# Fitting a nanobody to a galactitol phosphotransferase subunit

How can a binder cover exposed nonpolar groups while also satisfying the charges and backbone polar groups beside them? That is the problem at this largely loop-built site on the galactitol-specific phosphotransferase enzyme IIB component from Gammaproteobacteria.

Target sequence: MKHMMICCGAGVATSTVALNKLQDFLKKENILDKVRISQGTVAEAKTRDDVDFIVSTSPVALSVPVINALPLLTGMGTDKVFNSVKELILAEG

Starting nanobody (VHH): QLQLVESGGGLVQAGGSMRLSCAASRNIIDYAMGWHRQAPGKQRELVAKIYNEDIYYADSVKGRFTISRDNTKNTVYLQMNSLKVEDTAVYYCAALSMRTAHRYWGQGTQVTVSS

Modelled complex:
């Protein structure tokens, strides 16, 4: 089971919006139970050893895959974000 | 699938140095590589990780250990200097696919530091 961390540089409220939209999508796709989800800061993500990929509303370069979640806040291009998250949750090898 | 094989472990006196190697079965350019360790009766902990210019060290090893990689040899190294008895552990090589977010682990190599 992969661990996805939601990160936001703009404050807790914006990462919660992204989280809620992702959870709704994953529930509709019947894959919500295939992923562990947490929220945190970019600083926390840099030191964690148990995060497999990150969904972030701010630009970051890390040693884990990062999905840009800004489209979830703007409402434009959300399908690309959702599909990228789904692909990482389900990818094997 | 990616396979990882650690080597270079063994017995060393406190204050000594040791270099671990991790050979990967294929190109590692698209992987974040790392070392973890597990002492008896303790949880496995992250020691160091590297991807491109992004390098992290645990506070307990900072200044003493150096992670490096040679992409032409598909190999990752851990240079351990100023070794302490508390560094005694099984050391595991790890890889995270930047394309799939899948993790791979080696079998581990024992490092024993004697006083």
């Amino acid at each position: 089971m992969k661990h996805m961390m939601i990160c936001c540089g703009a404050g807790v409220a914006t990462s919660t919006v992204a989280l809620n939209k992702l959870q709704d999508f994953l529930k509709k796709e019947n894959i919500l139970d295939k992923v562990r989800i947490s929220q945190g800061t970019v600083a926390e993500a840099k030191t964690r050893d148990d995060v497999d990929f990150i969904v972030s509303t701010s630009p970051v370069a890390l040693s884990v895959p990062v999905i840009n979640a800004l489209p979830l806040l703007t409402g434009m291009g959300t399908d690309k974000v959702f599909n990228s998250v789904k692909e990482l949750i389900l990818a094997e090898g | 699938q990616l396979q990882l094989v650690e080597s270079g472990g063994g017995l060393v006196q406190a204050g000594g140095s040791m270099r671990l190697s991790c050979a990967a079965s294929r190109n590692i350019i698209d992987y974040a590589m790392g070392w973890h360790r597990q002492a008896p009766g303790k949880q496995r902990e992250l020691v160091a990780k590297i991807y491109n210019e992004d390098i992290y060290y645990a506070d307990s090893v900072k200044g003493r250990f150096t992670i490096s990689r040679d992409n032409t040899k598909n190999t990752v190294y851990l240079q351990m200097n100023s070794l302490k008895v508390e560094d005694t552990a099984v050391y595991y090589c790890a890889a995270l696919s930047m394309r799939t977010a899948h993790r791979y682990w080696g079998q581990g190599t024992q490092v024993t530091v004697s006083s």

All structures and binding changes here are computed predictions, not observations. Each mutant is made from the template, the best design so far. Numbering is sequential along each chain, and residues belong to the binder unless marked as the target's.

## 1. D54H+A101F+H102L+R103I

Asp54 hydrogen-bonds to the target's Ser63 backbone, Ala101 touches target Asp52 and Phe53, and His102 meets target Gly93. Arg103 bonds to the target's Val51 backbone and forms a salt bridge with its Asp52. Do these mutations push predicted affinity up or down?

Prediction: Down, sharply. No reliable pose emerges. Losing Arg103's polar partners is a plausible cause, though four simultaneous changes obscure the blame.

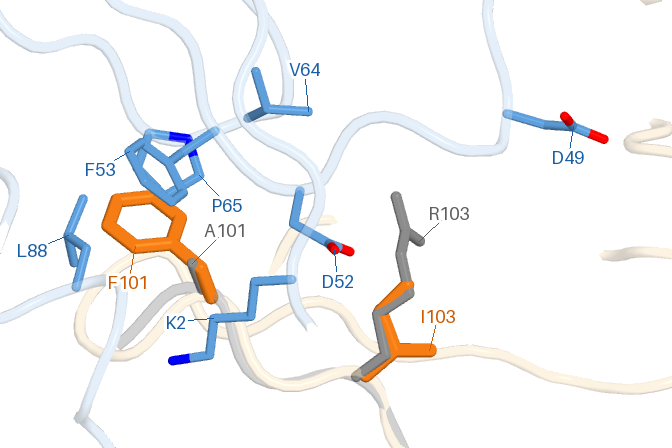
A101F+R103I overlaid on the template's pose, with old side chains gray, new ones orange and target residues, including Asp52 and Phe53, blue. Only one of the repeated predictions is pictured each time, with dashes for its possible hydrogen bonds; some don't hold up in repeat predictions, and the text doesn't count them.

## 2. A32L+H102S

Ala32 in CDR1 rests against target Ser63, and His102 in CDR3 against target Gly93. Would you estimate that this pair strengthens, weakens or preserves binding?

Prediction: Weakens it greatly, by this estimate. The complex is uncertain, but leucine may be too bulky beside target Ser63.

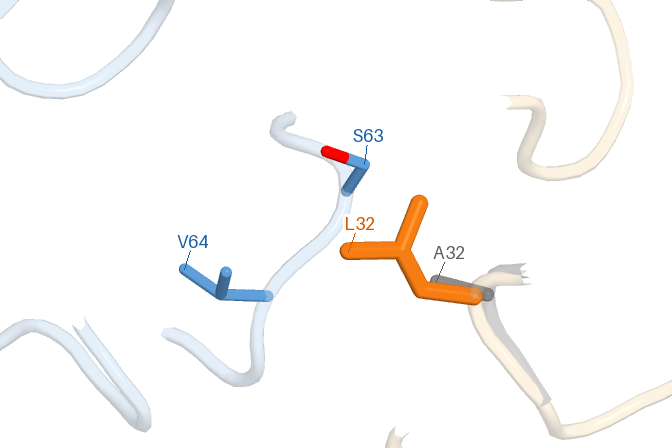
A32L on the template's pose, near target Ser63 and Val64.

## 3. A32Y+D54H

Both original residues contact target Ser63, Asp54 through a hydrogen bond. Would this mutant be expected to bind less well than the template?

Prediction: Yes, far less well. With no dependable structure, crowding by two rings around target Ser63 is only a guess.

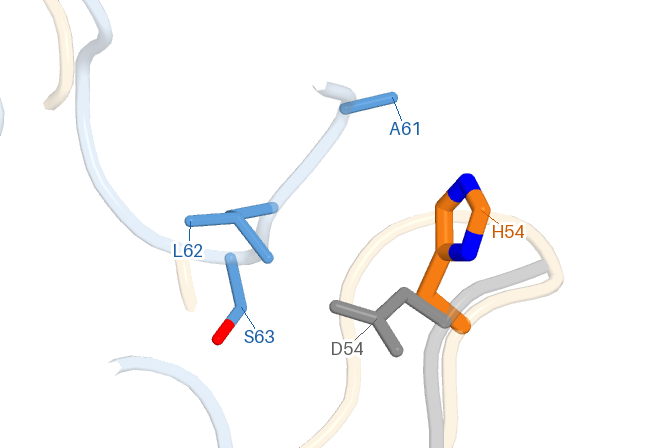
D54H on the template's pose, beside target Ala61, Leu62 and Ser63.

## 4. M98F+A101V

In CDR3, Met98 lies along target Ser63, Val64 and Pro65, and Ala101 against target Asp52 and Phe53. In your opinion, does modelled affinity go up or down?

Prediction: Far down. The placement is unreliable. Both positions stay hydrophobic, so shape may be the issue: a rigid ring replaces a flexible chain, and a branched group replaces a methyl.

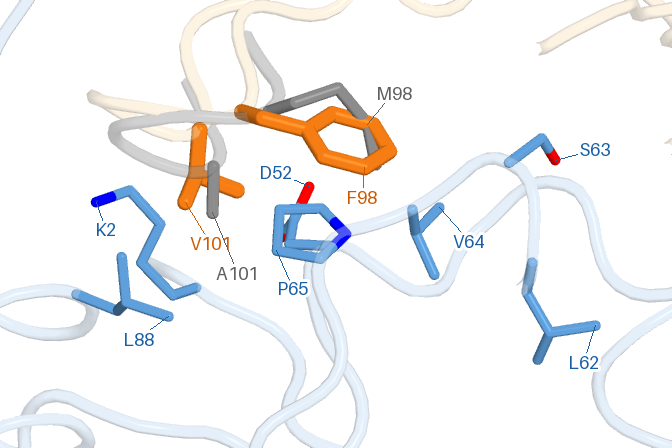
M98F+A101V with target Asp52, Ser63, Val64 and Pro65.

## 5. A32Q+R103N

Ala32 touches target Ser63, while Arg103 engages target Val51 and Asp52. What is your best estimate: stronger, weaker or unchanged binding?

Prediction: Much weaker, with no trustworthy pose. Asparagine lacks arginine's reach and charge, which probably costs the salt bridge, and glutamine may crowd position 32.

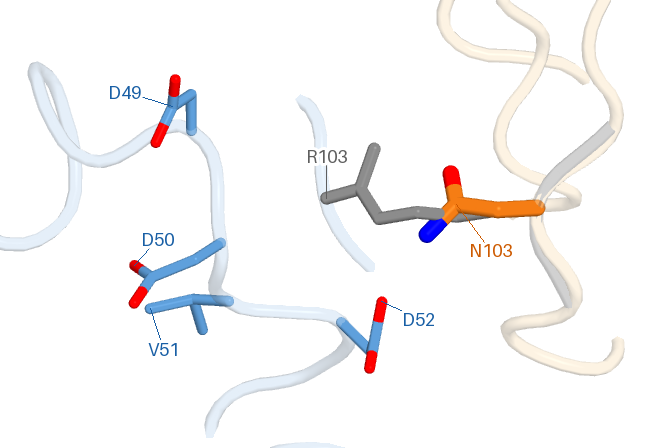
R103N on the template's pose, near target Val51 and Asp52.

## 6. Y56Q+M98Y+A101N+H102S

Tyr56 in CDR2 leans on target Thr47. Met98, Ala101 and His102 cover the target's Ser63 to Pro65, Asp52, Phe53 and Gly93. Is this mutant predicted to bind less well?

Prediction: Yes, by a wide margin. Its binding mode is unresolved. Burying polar groups at 98 and 101 could be costly.

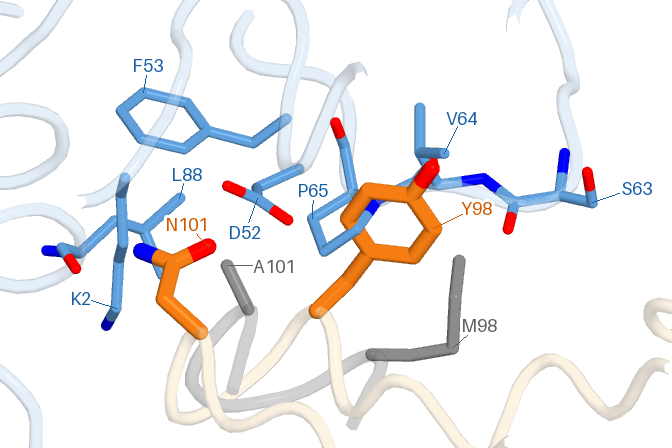
M98Y+A101N on the template's pose, near target Phe53, Val64 and Pro65.

## 7. A32S+H102Y

Ala32's methyl meets target Ser63, and His102's ring meets target Gly93. Which way do these mutations push computed affinity?

Prediction: Up, and this mutant becomes the template. Ser32 keeps its contact and adds a hydrogen bond to the target's Ser63 backbone. Tyr102 spans target Glu92 and Gly93, although Tyr104 loses its bond to the latter's backbone. A small hydrogen-bonding group and a broader ring may both help.

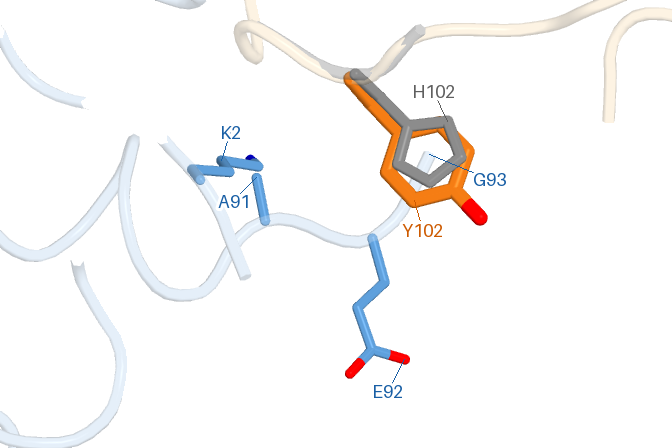
H102Y beside target Glu92 and Gly93.

## 8. D54L+Y56D+T100Y+Y102T

Asp54 now only grazes target Leu62 and Ser63, and Tyr56 has no steady partner. Thr100 contacts target Lys2, Ala91 and Gly93, and Tyr102 covers target Glu92 and Gly93. Do you expect binding to be strengthened, weakened or preserved?

Prediction: Strengthened, by this estimate, and all four mutations carry forward. Leu54 settles against target Ala61 and Leu62, and Asp56 against target Lys46. A hydrogen bond to the target's Gly93 backbone passes from position 100 to Thr102. Framework His36 and Arg44 engage target Asp49 as Leu46 releases it, while Lys49 loses its bond to target Ser63 and Ala101 leaves target Asp52. Nonpolar packing at 54 and complementary charge at 56 plausibly explain the gain.

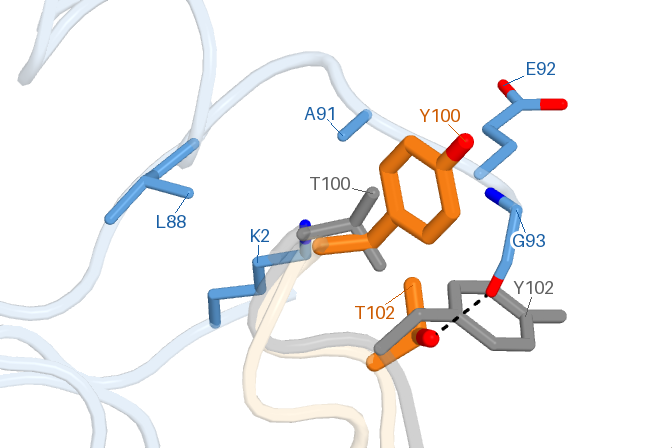
T100Y+Y102T with target Lys2, Ala91, Glu92 and Gly93.

## 9. L54N+M98T

Leu54 covers target Ala61 and Leu62, and Met98 follows target Ser63 to Pro65. Would modelled binding fall below the template's?

Prediction: Yes, far below. No convincing complex forms. The more polar replacements probably give up hydrophobic contact along this target loop.

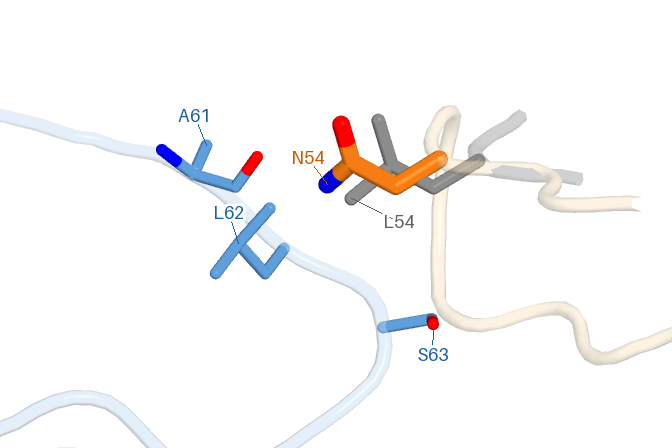
L54N beside target Ala61, Leu62 and Ser63.

## 10. L54E+A101G

Leu54 sits on target Ala61 and Leu62, and Ala101 on target Phe53. Does predicted affinity rise or fall?

Prediction: It falls steeply, leaving the pose in doubt. Glutamate may suit the nonpolar patch poorly, while glycine removes a contacting methyl and may loosen CDR3.

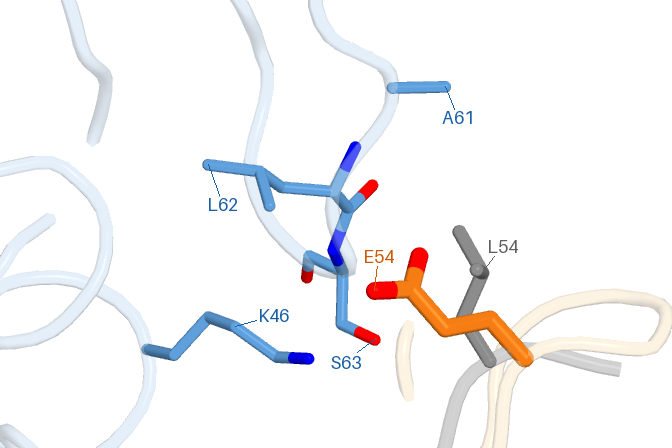
L54E with target Lys46, Ala61 and Leu62.

## 11. L54E+D56Y+Y100T+T102Y

Leu54 and Asp56 touch the target's Ala61, Leu62 and Lys46. Tyr100 and Thr102 hold its Lys2 and Ala91 to Gly93. By your estimate, is binding strengthened, weakened or preserved?

Prediction: Weakened, in the model. Glu54 only brushes target Ala61, Tyr56 shifts to target Thr47, and His36 and Arg44 release target Asp49. Thr100, Tyr102, Leu46, Lys49 and Ala101 regain earlier contacts, apparently too little compensation.

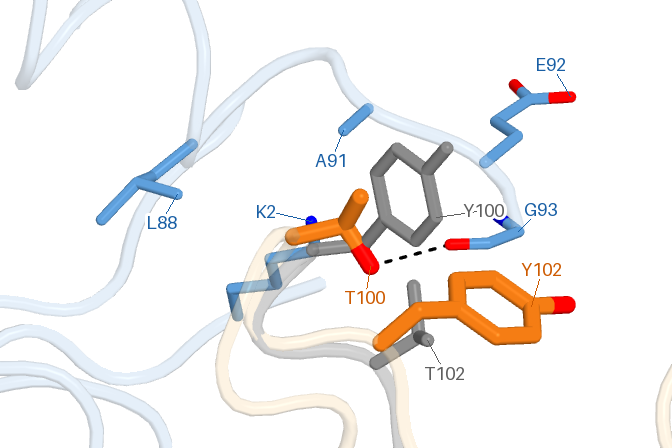
Y100T+T102Y near target Lys2, Ala91, Glu92 and Gly93.

## 12. Y51D+D56N+Y100H+Y104T

Tyr51 touches target Ser63, Asp56 target Lys46, and Tyr100 target Lys2, Ala91 and Gly93. In this template, Tyr104 again bonds to the target's Gly93 backbone. Should we expect poorer binding?

Prediction: Yes, much poorer. No pose is secure enough to explain why, though removing three tyrosines may sacrifice considerable packing.

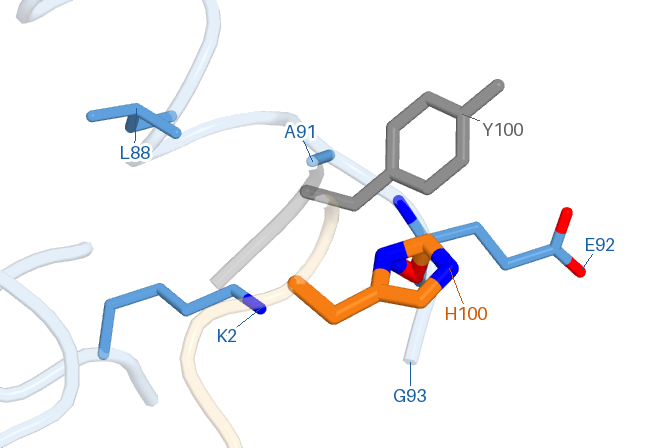
Y100H with target Lys2, Leu88, Ala91 and Gly93.

## 13. Y57W+R103H

Tyr57 scarcely reaches target Thr47, while Arg103 bonds to target Val51 and Asp52. Would you put computed affinity higher or lower?

Prediction: Much lower, with the geometry unsettled. Histidine is shorter and mostly neutral, so a lost salt bridge seems likely, though tryptophan may contribute.

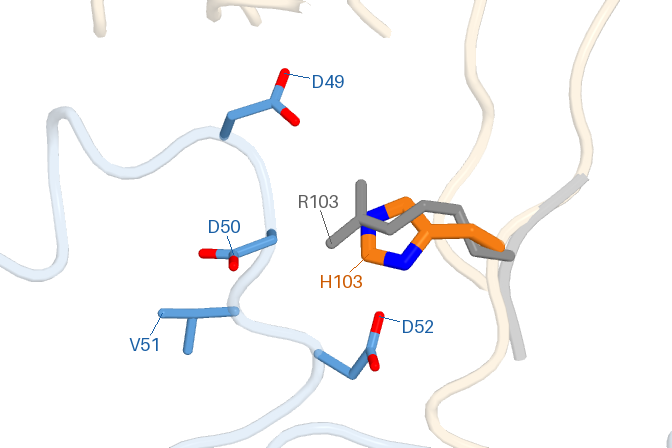
R103H on the template's pose, near target Val51 and Asp52.

## 14. Y100T+T102Y

Tyr100 bonds through its backbone to target Lys2 and touches target Ala91 and Gly93. Thr102 touches target Glu92 and bonds to the target's Gly93 backbone. Would you estimate that swapping them strengthens, weakens or preserves binding?

Prediction: Strengthens, by this estimate, giving a new template. Thr100 keeps the bond to target Lys2 and adds one to the target's Gly93 backbone, while Tyr102 covers target Glu92 and Gly93. Ala101 regains target Asp52, and Tyr104 trades its hydrogen bond for packing. Because mutant 11 contains this same swap, its decline points to L54E+D56Y.

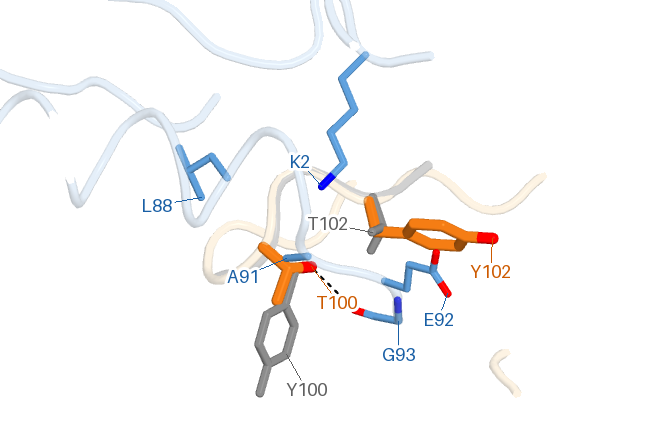
Y100T+T102Y beside target Lys2, Ala91, Glu92 and Gly93.

## 15. D56T+R99Y+T100Y+R103L

Asp56 now touches target Lys46 and hydrogen-bonds to target Ser63, and Arg99 skims target Leu88. Thr100 bonds to target Lys2 and Gly93, and Arg103 to target Val51 and Asp52. Would the mutant bind less well in the model?

Prediction: Yes, far less well. It finds no well-defined position. Removing charges that face target Lys46 and Asp52 is a reasonable suspect.

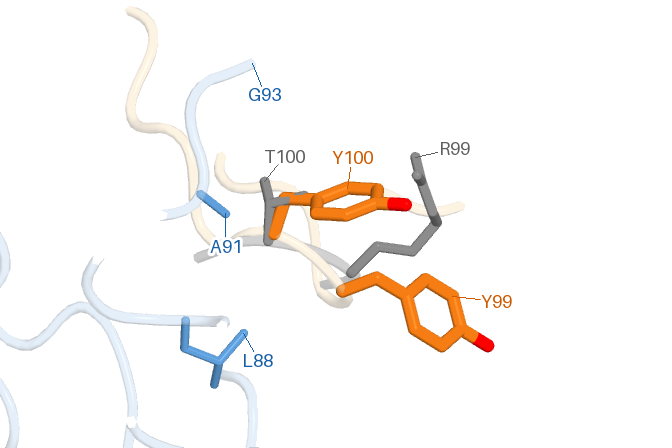
R99Y+T100Y on the template's pose, near target Leu88, Ala91 and Gly93.

## 16. D56Y+Y102E

Asp56 contacts target Lys46 and Ser63, and Tyr102 lies over target Glu92 and Gly93. Does predicted affinity move up or down?

Prediction: Down, a long way. Tyr56 moves to target Thr47, while target Asp49 loses its hydrogen bond with His36 and salt bridge with Arg44. Glu102 keeps tyrosine's neighbors but may be repelled by target Glu92.

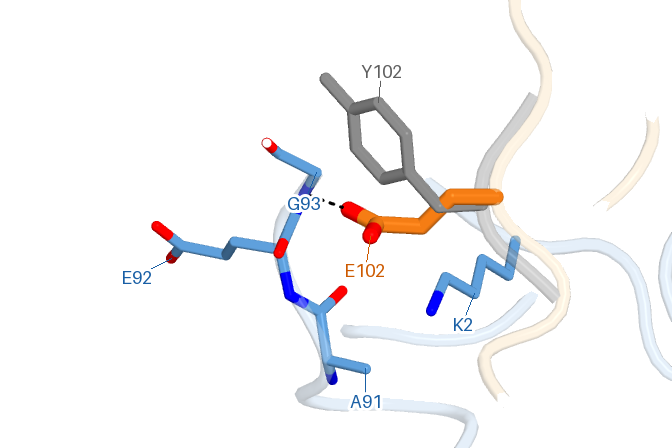
Y102E beside target Glu92 and Gly93.

## 17. S32Y+A101I

Ser32 bonds to the target's Ser63 backbone, and Ala101 touches its Asp52 and Phe53. What is your estimate: is binding strengthened, weakened or preserved?

Prediction: Greatly weakened, without a credible pose. Crowding seems likely, since every mutant placing something larger than serine at either position fares badly, though always alongside other mutations.

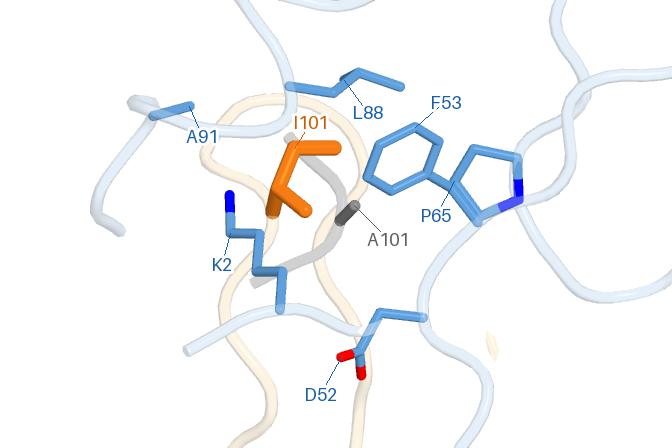
A101I on the template's pose, near target Asp52, Phe53 and Pro65.

## What this target wants

The best design is mutant 14, which carries A32S+D54L+Y56D+H102Y relative to the start and is predicted to bind far better.

Final sequence: QLQLVESGGGLVQAGGSMRLSCAASRNIIDYSMGWHRQAPGKQRELVAKIYNELIDYADSVKGRFTISRDNTKNTVYLQMNSLKVEDTAVYYCAALSMRTAYRYWGQGTQVTVSS

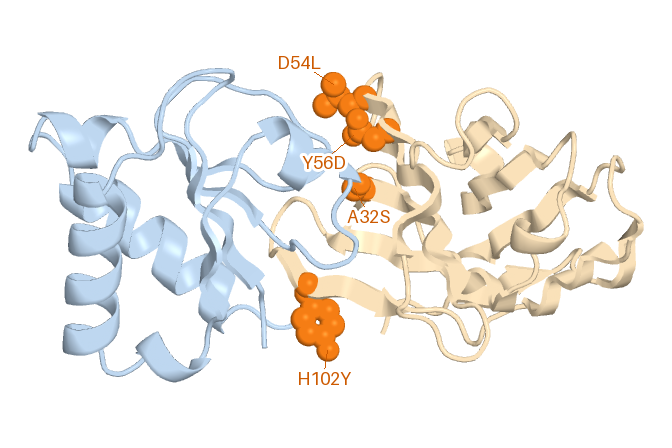
The final complex, with the target pale blue, the binder pale orange and side chains that differ from the start as orange spheres.

Along the target's Ala61 to Pro65 loop, the predictions favor nonpolar cover from Leu54, Leu96 and Met98, with Tyr51 and a small, hydrogen-bonding Ser32 at target Ser63. They also favor complementary charges: Asp56 by target Lys46, Arg103 at target Asp52, and Arg44, supported by His36, at target Asp49. In CDR3 they prefer a compact Ala101 against target Phe53, with threonine at 100 and tyrosine at 102 meeting the end of the target chain.

The predictions disfavor mutants that add bulk at 32 or 101, make Leu54 polar, replace Met98 or Arg103, remove Asp56 or put an acid at 102. Every mutant combines several mutations, so these preferences for individual positions remain inferences.